The target was phosphoenolpyruvate--glycerone phosphotransferase from Thermomicrobium sp.

Target sequence: MVGLVIVSHSAKIAEGTREFALEMVKGVVPIYAVGGVEGDRLGTDVTKILEALQAALAEADDVLVLGDLGSSLLGARTAIELLDERARQRVRISQAALVEGAVIAAIEASVGKSRDEVEAAARQAVSVVKSAL

Starting nanobody, numbered sequentially along the chain: QVQLVESGGRLVQTGGSLRLSCAASGDTSRVKVMGWFRQAPGKEREFVAAIEVRTGSTYYADSVAGRFTISRDNAKNTVALQMNSLKPEDTAIYYCAAIEEDDDDEVTRYWGQGTQVTVSS

The two are predicted to dock like this:
Amino acid sequence: MVGLVIVSHSAKIAEGTREFALEMVKGVVPIYAVGGVEGDRLGTDVTKILEALQAALAEADDVLVLGDLGSSLLGARTAIELLDERARQRVRISQAALVEGAVIAAIEASVGKSRDEVEAAARQAVSVVKSAL
Amino acid sequence: QVQLVESGGRLVQTGGSLRLSCAASGDTSRVKVMGWFRQAPGKEREFVAAIEVRTGSTYYADSVAGRFTISRDNAKNTVALQMNSLKPEDTAIYYCAAIEEDDDDEVTRYWGQGTQVTVSS
Repeated sequence: MVGLVIVSHSAKIAEGTREFALEMVKGVVPIYAVGGVEGDRLGTDVTKILEALQAALAEADDVLVLGDLGSSLLGARTAIELLDERARQRVRISQAALVEGAVIAAIEASVGKSRDEVEAAARQAVSVVKSAL
Repeated sequence: QVQLVESGGRLVQTGGSLRLSCAASGDTSRVKVMGWFRQAPGKEREFVAAIEVRTGSTYYADSVAGRFTISRDNAKNTVALQMNSLKPEDTAIYYCAAIEEDDDDEVTRYWGQGTQVTVSS
């Protein structure tokens, strides 16, 4: 089972993306959202990302991380350095678009695809959805 | 470069308390998170606790939650680990760690030399 961790500078963007992805798969995929800092401010917090990673790793064999901007993905890379060695091998960061990628990743994970397949589908989501429109 | 020096490790009895300290020196301006790991004989190094430099948010491994407290003194670039209710399974070399983010989207992890904590029965 592949789980997802959604990282954004905005807690609302992260949670909204999580809710949307879960709606598409009726909650069968572990999906965690993390974003913002104390006081409803925009930003990322490495220890909160670490907490989300550990929660996802407890429910899934492998974890895929999606982010809104490169600085969110940098925060996720920082948090990965705090994981135990075996846990670190189970986490991968994707450069897929956040919303489209999370929805497609959730669908592919829900049907039992591997992490490589889930990530590849997530990366393609932008070119399929938006270029067709 | 960041250099880390731990101190405070020693022999204590089960149920006792101990405070570890880690002093950071060098260019610490890009350090985002500091923390503690430990390595018992024959085991892999495992995460203990972390503190986010900018926000002060903390996270603990389940095995130490409620017993250990990580804190940071920003003025002195030090991180401390207060360890209470110590158990024999807490016996390990404790390592301070710092994680730096640079402008090239690279992450660098620095380690201290370690300090031995031994908890006797």

All structures and binding effects here came from computation rather than measurement.

With Ala50Ser/Tyr59Trp/Asp102Thr, predicted binding was severely compromised relative to the starting nanobody, which stayed as the baseline. In CDR2, Ser50 touched the target's Leu82 as alanine had, while Trp59 kept tyrosine's contacts with the target's Leu50, Glu51 and Gln54 and added Thr47. Position 102 in CDR3 made no lasting contact either way. The binder's Glu52 and Thr55 slipped off the target's Val46 and Val37, respectively. A hydroxyl beside leucine or a bulkier ring could have been costly, but no single mutation could be blamed.

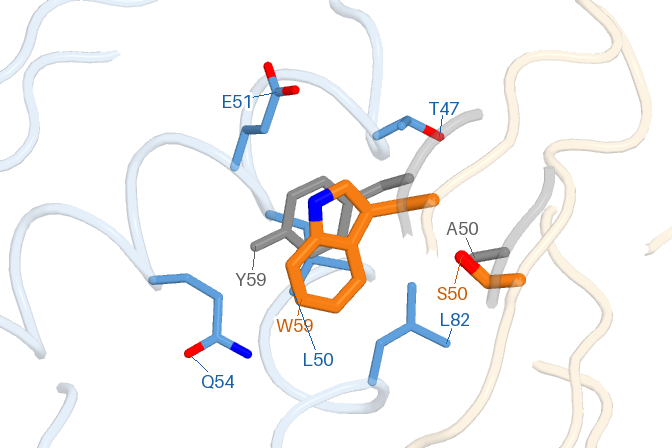
Tyr59Trp and Ala50Ser by the target's Thr47, Leu50, Glu51, Gln54 and Leu82, with old side chains gray, new ones orange and target residues blue. The close-ups each come from a single predicted structure, whose polar contacts are dashed; the text counts only contacts that most of the models share.

In silico, the Val107Ser variant's affinity fell far below the baseline, and it was dropped. This CDR3 valine had rested against Arg77 and Thr78 on a target helix. The serine variant gave no reliable docked structure, so its contacts were unknown. Plausibly, a small polar side chain could not replace valine's hydrophobic cover over the carbon atoms of those residues.

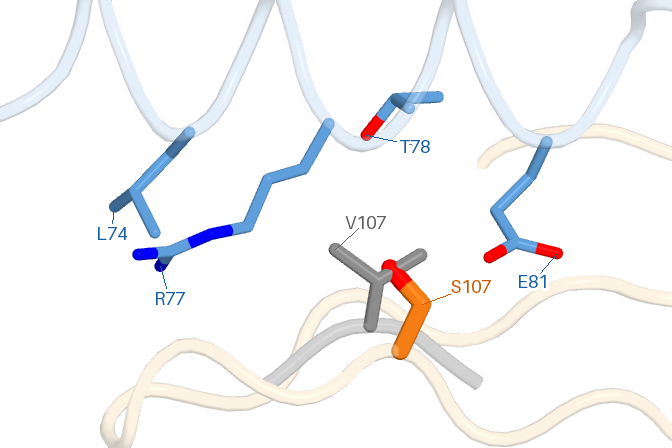
Val107Ser near the target's Leu74, Arg77, Thr78 and Glu81.

With Glu101Gln in place, the modelled target was engaged about as well as by the baseline, so glutamate stayed. Glutamine kept this CDR3 position's contact with the target's Leu74 and its hydrogen bond to Thr78, though it no longer packed against that threonine. An amide can hydrogen bond much as a carboxylate does, which suggested the charge was dispensable.

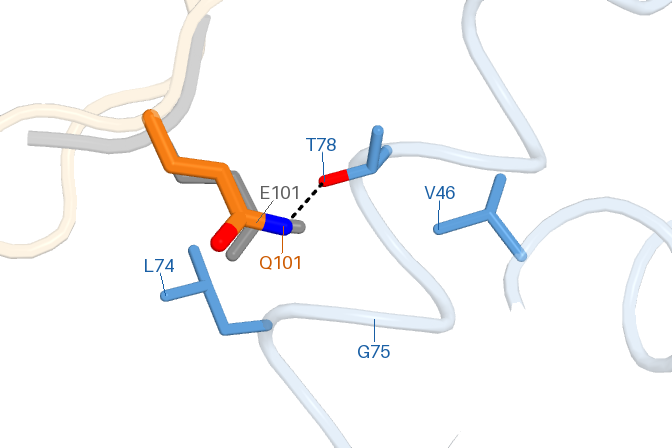
Glu101Gln near the target's Leu74 and Thr78.

When the binder took on Lys32Arg, its predicted engagement was enhanced, and this design became the baseline. The CDR1 lysine had only grazed the target's Thr78. Arginine lay against Val46 and Thr78 and hydrogen bonded to both the side chain and backbone of the target's loop residue Thr44. Its longer reach and flat, donor-rich guanidinium probably let it link loop and helices. The binder's Glu52 also traded packing on the target's Val46 for a hydrogen bond to that residue's backbone.

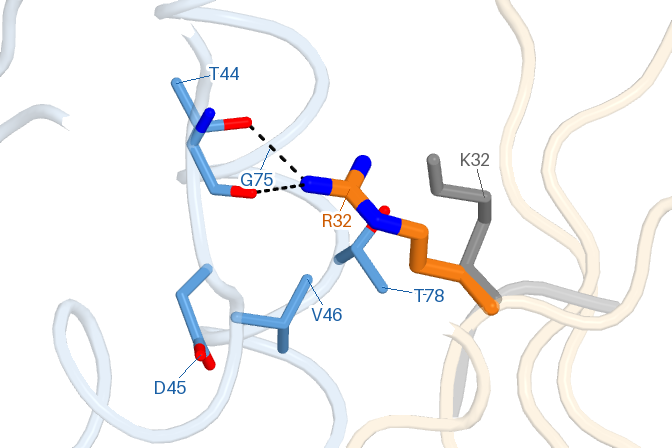
Lys32Arg near the target's Thr44, Val46 and Thr78.

Glu52Asp improved predicted binding again and was carried forward. In CDR2, glutamate had pressed against the target's Asp45, a like charge. Aspartate remained near that charge but stopped packing against it and kept the bond to the Val46 backbone, so shortening probably eased an awkward contact. The binder's Val33 and Tyr59 gained contacts with the target's Thr78 and Thr47, respectively, while Arg32 retained only the backbone part of its bonding to Thr44.

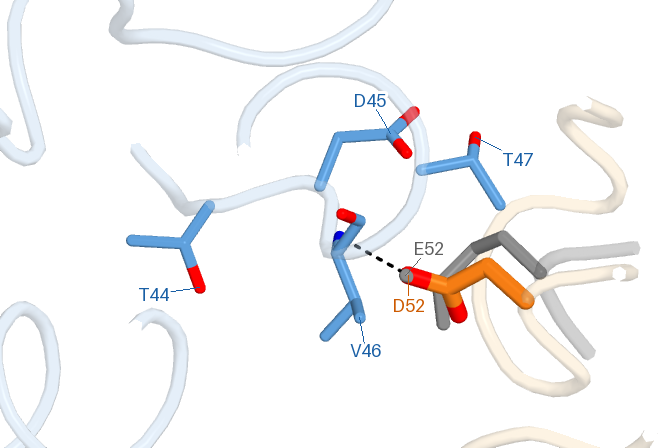
Glu52Asp near the target's Asp45 and Val46.

The Asp105Met variant's computed affinity was on par with the baseline, and it was not kept. This CDR3 residue hydrogen bonded to the target's Arg77 through its own backbone, which methionine could do equally well. The new side chain also reached the target's Gly70 and Leu74, without evident benefit.

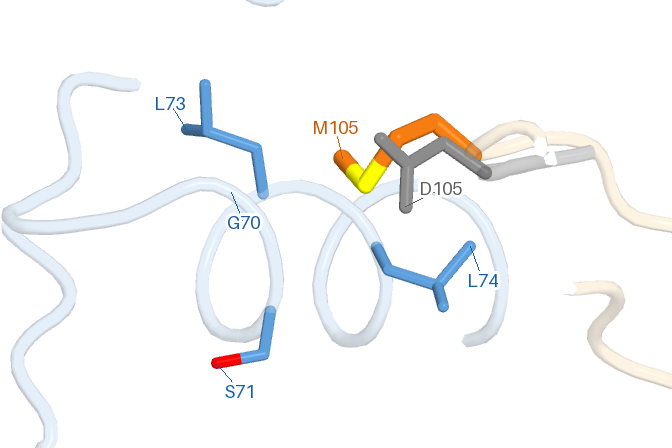
Asp105Met near the target's Gly70 and Leu74.

With Arg30Asn/Val31Ile/Asp105Glu in place, the target was predicted to be held about as well as before, leaving the baseline unchanged. CDR1 positions 30 and 31 had no persistent target contact before or after, and Glu105 preserved the main-chain bond to the target's Arg77. The interface seemed largely unaffected.

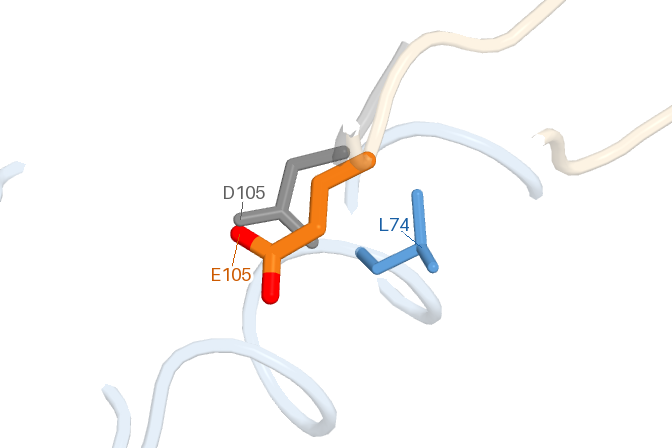
Asp105Glu beside the target's Leu74.

On taking Arg109Tyr, the binder's predicted engagement was badly impaired, and the mutation was discarded. The CDR3 arginine had formed a salt bridge with the target's Glu81 and a hydrogen bond to its backbone, despite lying near the positive Arg88. No trustworthy complex emerged for tyrosine, so the cause was uncertain. A rigid aromatic ring may have fitted poorly where a flexible polar side chain had met the helix.

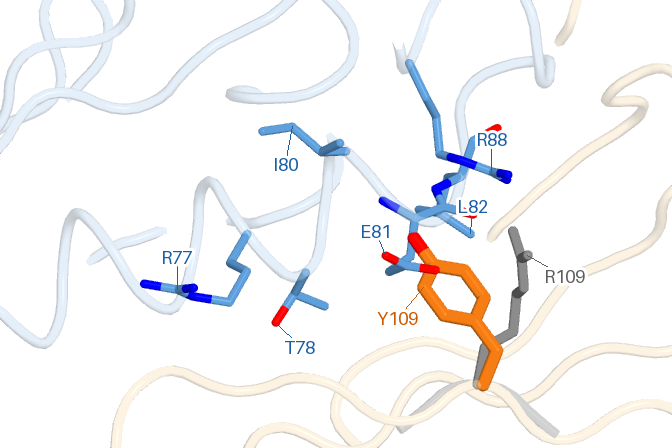
Arg109Tyr, laid onto the earlier design's pose, near the target's Glu81 and Arg88.

Arg32Leu/Ser57Asn/Glu101Leu compromised predicted binding and was not adopted. Leu32 touched the target's Leu74 and Thr78 but gave up arginine's contact with Val46 and its bond to the Thr44 backbone. Leu101 stayed on the target's Leu74 without bonding to Thr78. In CDR2, Asn57 still bonded to the target's Asp45 and now packed against it, but the backbone-mediated bond to Thr47 disappeared. Losing Arg32 was a reasonable suspect, given its earlier gain, although this design did not isolate it.

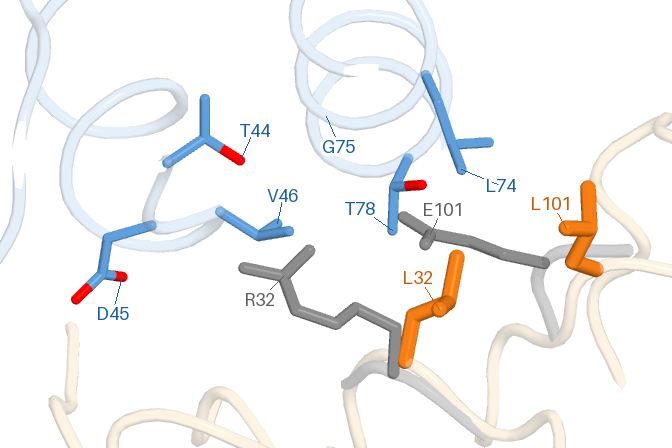
Arg32Leu and Glu101Leu near the target's Thr44, Val46, Leu74 and Thr78.

In silico, the Val33Ala/Val53Leu/Tyr59Arg variant's affinity rose above the baseline, and all three mutations were carried forward. Arg59 kept tyrosine's packing on the target's Thr47, Leu50 and Glu51, adding a salt bridge to Glu51 and a hydrogen bond to Gln54. A long aliphatic stem with a charged tip suited that partly hydrophobic, partly acidic helix face. Ala33 in CDR1 only brushed the target's Val46, Thr78 and Leu82, where valine had packed, and CDR2 position 53 stayed clear of the target.

Elsewhere, the binder's framework Glu44 reached the target's Arg86, and Asp52 and Ile99 gained packing on the target's Val46 and Leu82, respectively. The binder's Phe47 left that Leu82, and Glu101 stopped packing on the target's Thr78. The smaller residue at 33 may have let the surfaces settle differently, so the gain could not be assigned to Arg59 alone.

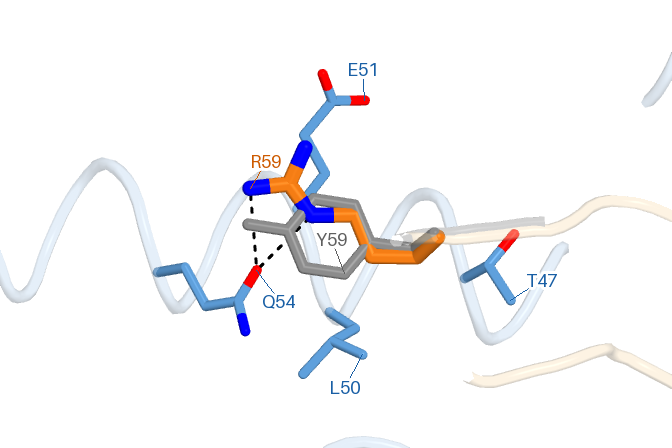
Tyr59Arg near the target's Thr47, Leu50, Glu51 and Gln54.

With Ala50Phe in place, the modelled target was engaged worse than by the baseline, so alanine was retained. Both side chains touched the target's Leu82, but the binder's Arg109 lost the packing on Glu81 and the salt bridge to Glu85 that it had by then made with the target. The ring was probably too large for this spot and shifted the binder.

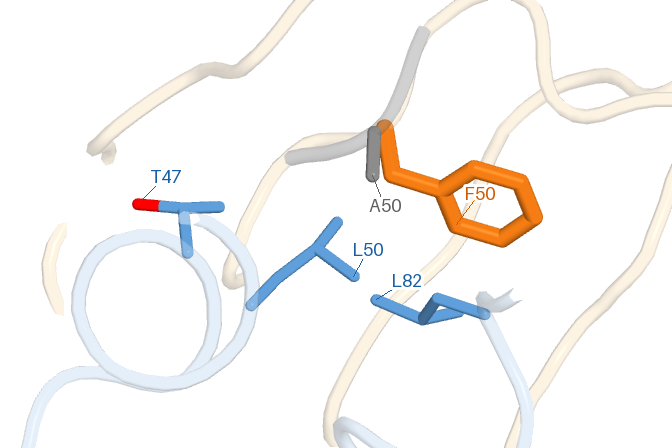
Ala50Phe near the target's Thr47, Leu50 and Leu82.

When the binder took on Asp105Ser, predicted engagement was essentially preserved, and the baseline stood. Serine made the same main-chain bond to the target's Arg77, again suggesting that the side chain mattered little.

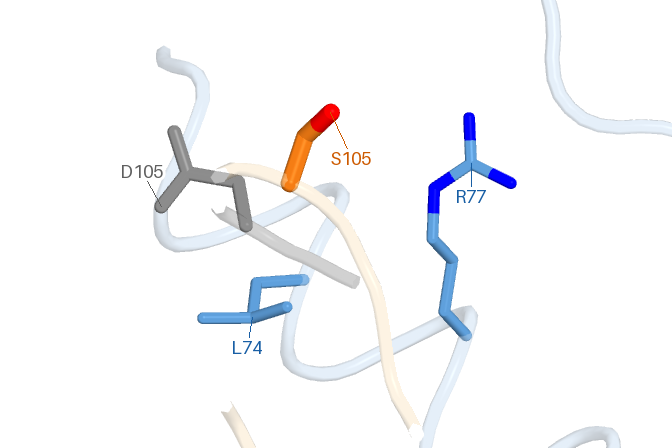
Asp105Ser near the target's Leu74 and Arg77.

Thr58Leu/Arg59Ser/Glu101Gln left predicted binding roughly untouched and was set aside. In CDR2, Leu58 skimmed the target's Thr47, as threonine had, along with Lys48 and Glu51. Ser59 still packed on the target's Thr47 and Glu51 and replaced the salt bridge with a hydrogen bond, but no longer reached Leu50 or Gln54. Gln101 matched glutamate's contacts. Unless the other mutations compensated, the Arg59 salt bridge was not essential.

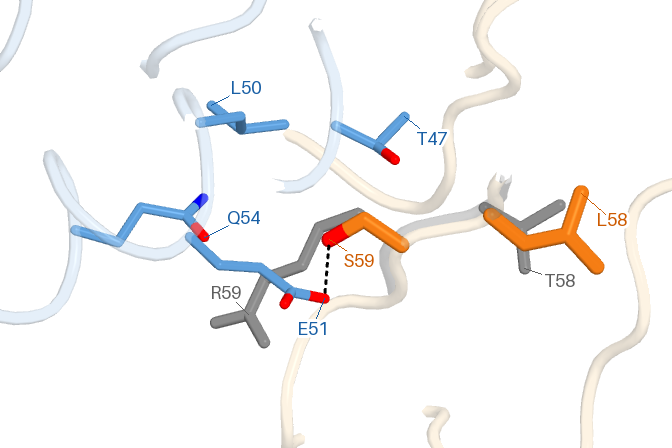
Arg59Ser and Thr58Leu near the target's Thr47, Leu50, Glu51 and Gln54.

The Arg109Asn variant's computed affinity was level with the baseline, and arginine stayed. Asparagine packed against and hydrogen bonded to the target's Glu81, giving up the salt bridges to Glu81 and Glu85 but also the repulsion from Arg88. Those effects may have cancelled. This suggested that tyrosine's earlier problem had been its shape more than its lack of charge.

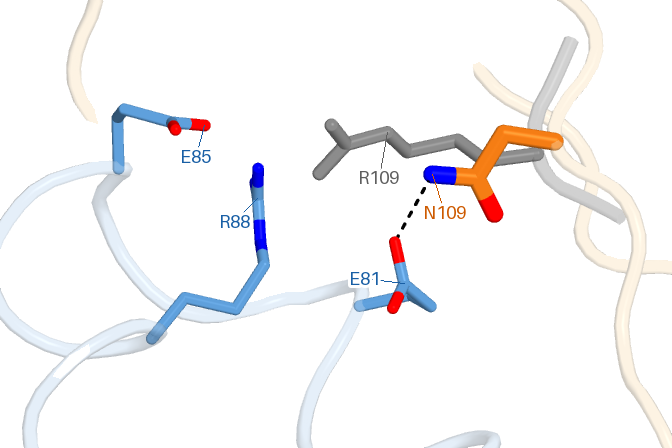
Arg109Asn near the target's Glu81, Glu85 and Arg88.

With Ser57Gly in place, the target was predicted to be engaged about equally well, and the baseline was kept. Serine had hydrogen bonded to the target's Asp45 and Thr47, whereas glycine hardly reached either. The backbone of the binder's Thr58 picked up a bond to Thr47, perhaps offsetting the loss.

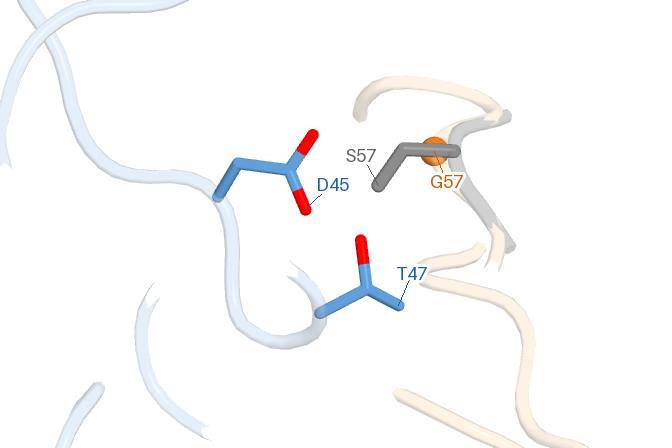
Ser57Gly near the target's Asp45 and Thr47.

On taking Glu101Pro, the binder kept about the same predicted engagement, and the mutation was not carried forward. Proline lost the hydrogen bond to the target's Thr78 but still lay against Leu74. That bond therefore seemed to contribute little, unless proline's stiffening of the loop made up for it.

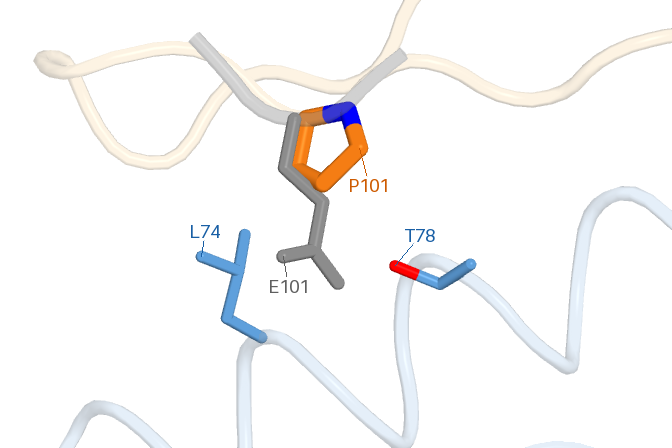
Glu101Pro near the target's Leu74 and Thr78.

Ala50Gly left predicted binding much as it was, so the baseline remained. Glycine lost alanine's contact with the target's Leu82 and only grazed Thr47, but the binder's Phe47 regained contact with Leu82. This position apparently tolerated empty space better than extra bulk.

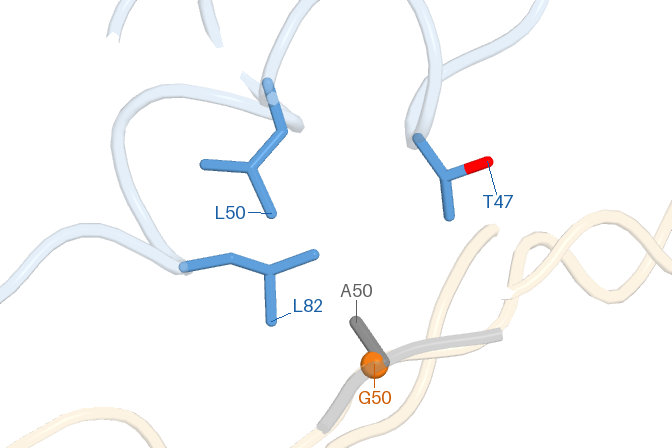
Ala50Gly near the target's Thr47, Leu50 and Leu82.

In silico, the Asp105Leu variant's affinity matched the baseline, and aspartate was retained. Like methionine, leucine reached the target's Gly70 and Leu74 while keeping the main-chain bond to Arg77. The binder's Arg109 lost its salt bridge to the target's Glu85. Hydrophobic contact at this position again brought no net gain.

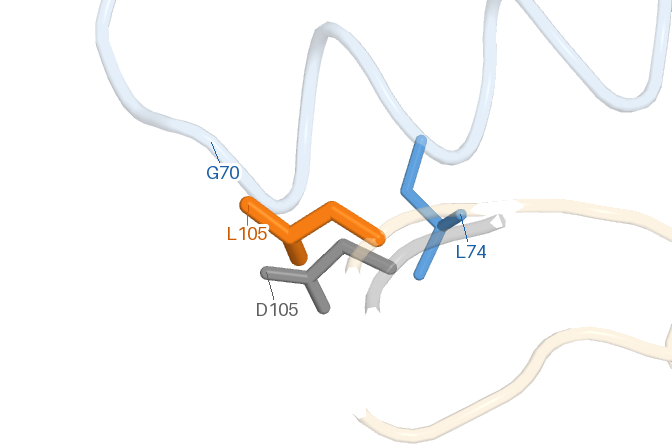
Asp105Leu near the target's Gly70 and Leu74.

The best design overall carried Lys32Arg/Val33Ala/Glu52Asp/Val53Leu/Tyr59Arg. It was predicted to bind far better than the starting nanobody, with a confidently modelled interface.

Final sequence: QVQLVESGGRLVQTGGSLRLSCAASGDTSRVRAMGWFRQAPGKEREFVAAIDLRTGSTRYADSVAGRFTISRDNAKNTVALQMNSLKPEDTAIYYCAAIEEDDDDEVTRYWGQGTQVTVSS

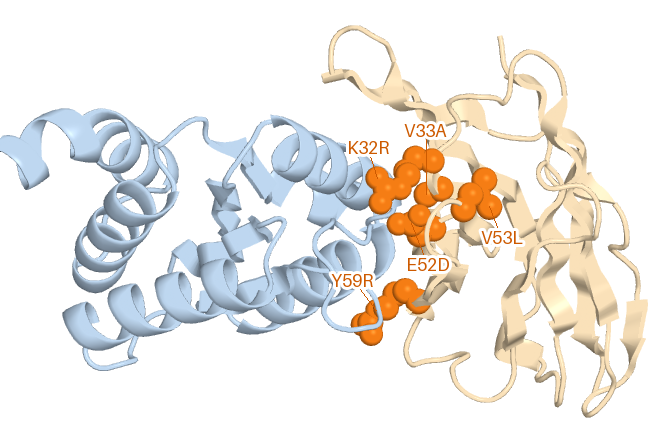
The final complex, with the target pale blue, the binder pale orange and side chains that differ from the start as orange spheres.

Overall, the predictions favored nonpolar cover over the target's helices, with well-fitted polar groups around it. The binder's Val107 and Ile99 covered the target's Arg77, Thr78, Glu81 and Leu82, supported by framework Phe37 on Leu82 and Phe47 on Leu50, though only Val107 was tested among these. The clearest individual gains were arginine at binder position 32, reaching the target's Thr44 backbone, and the shorter acid at 52, beside the target's Asp45 and Val46. Position 50 was best kept small. Positions 59 and 109 accommodated arginine or a small polar residue able to bond to the target's Glu51 and Glu81, respectively, and Arg59's benefit was seen only together with Ala33 and Leu53.

Binder positions 57, 101 and especially 105 were tolerant and offered no predicted gain. The mutations to avoid were serine at 107, tyrosine at 109 and phenylalanine at 50, with caution also warranted for the combinations that put tryptophan at 59 or removed Arg32.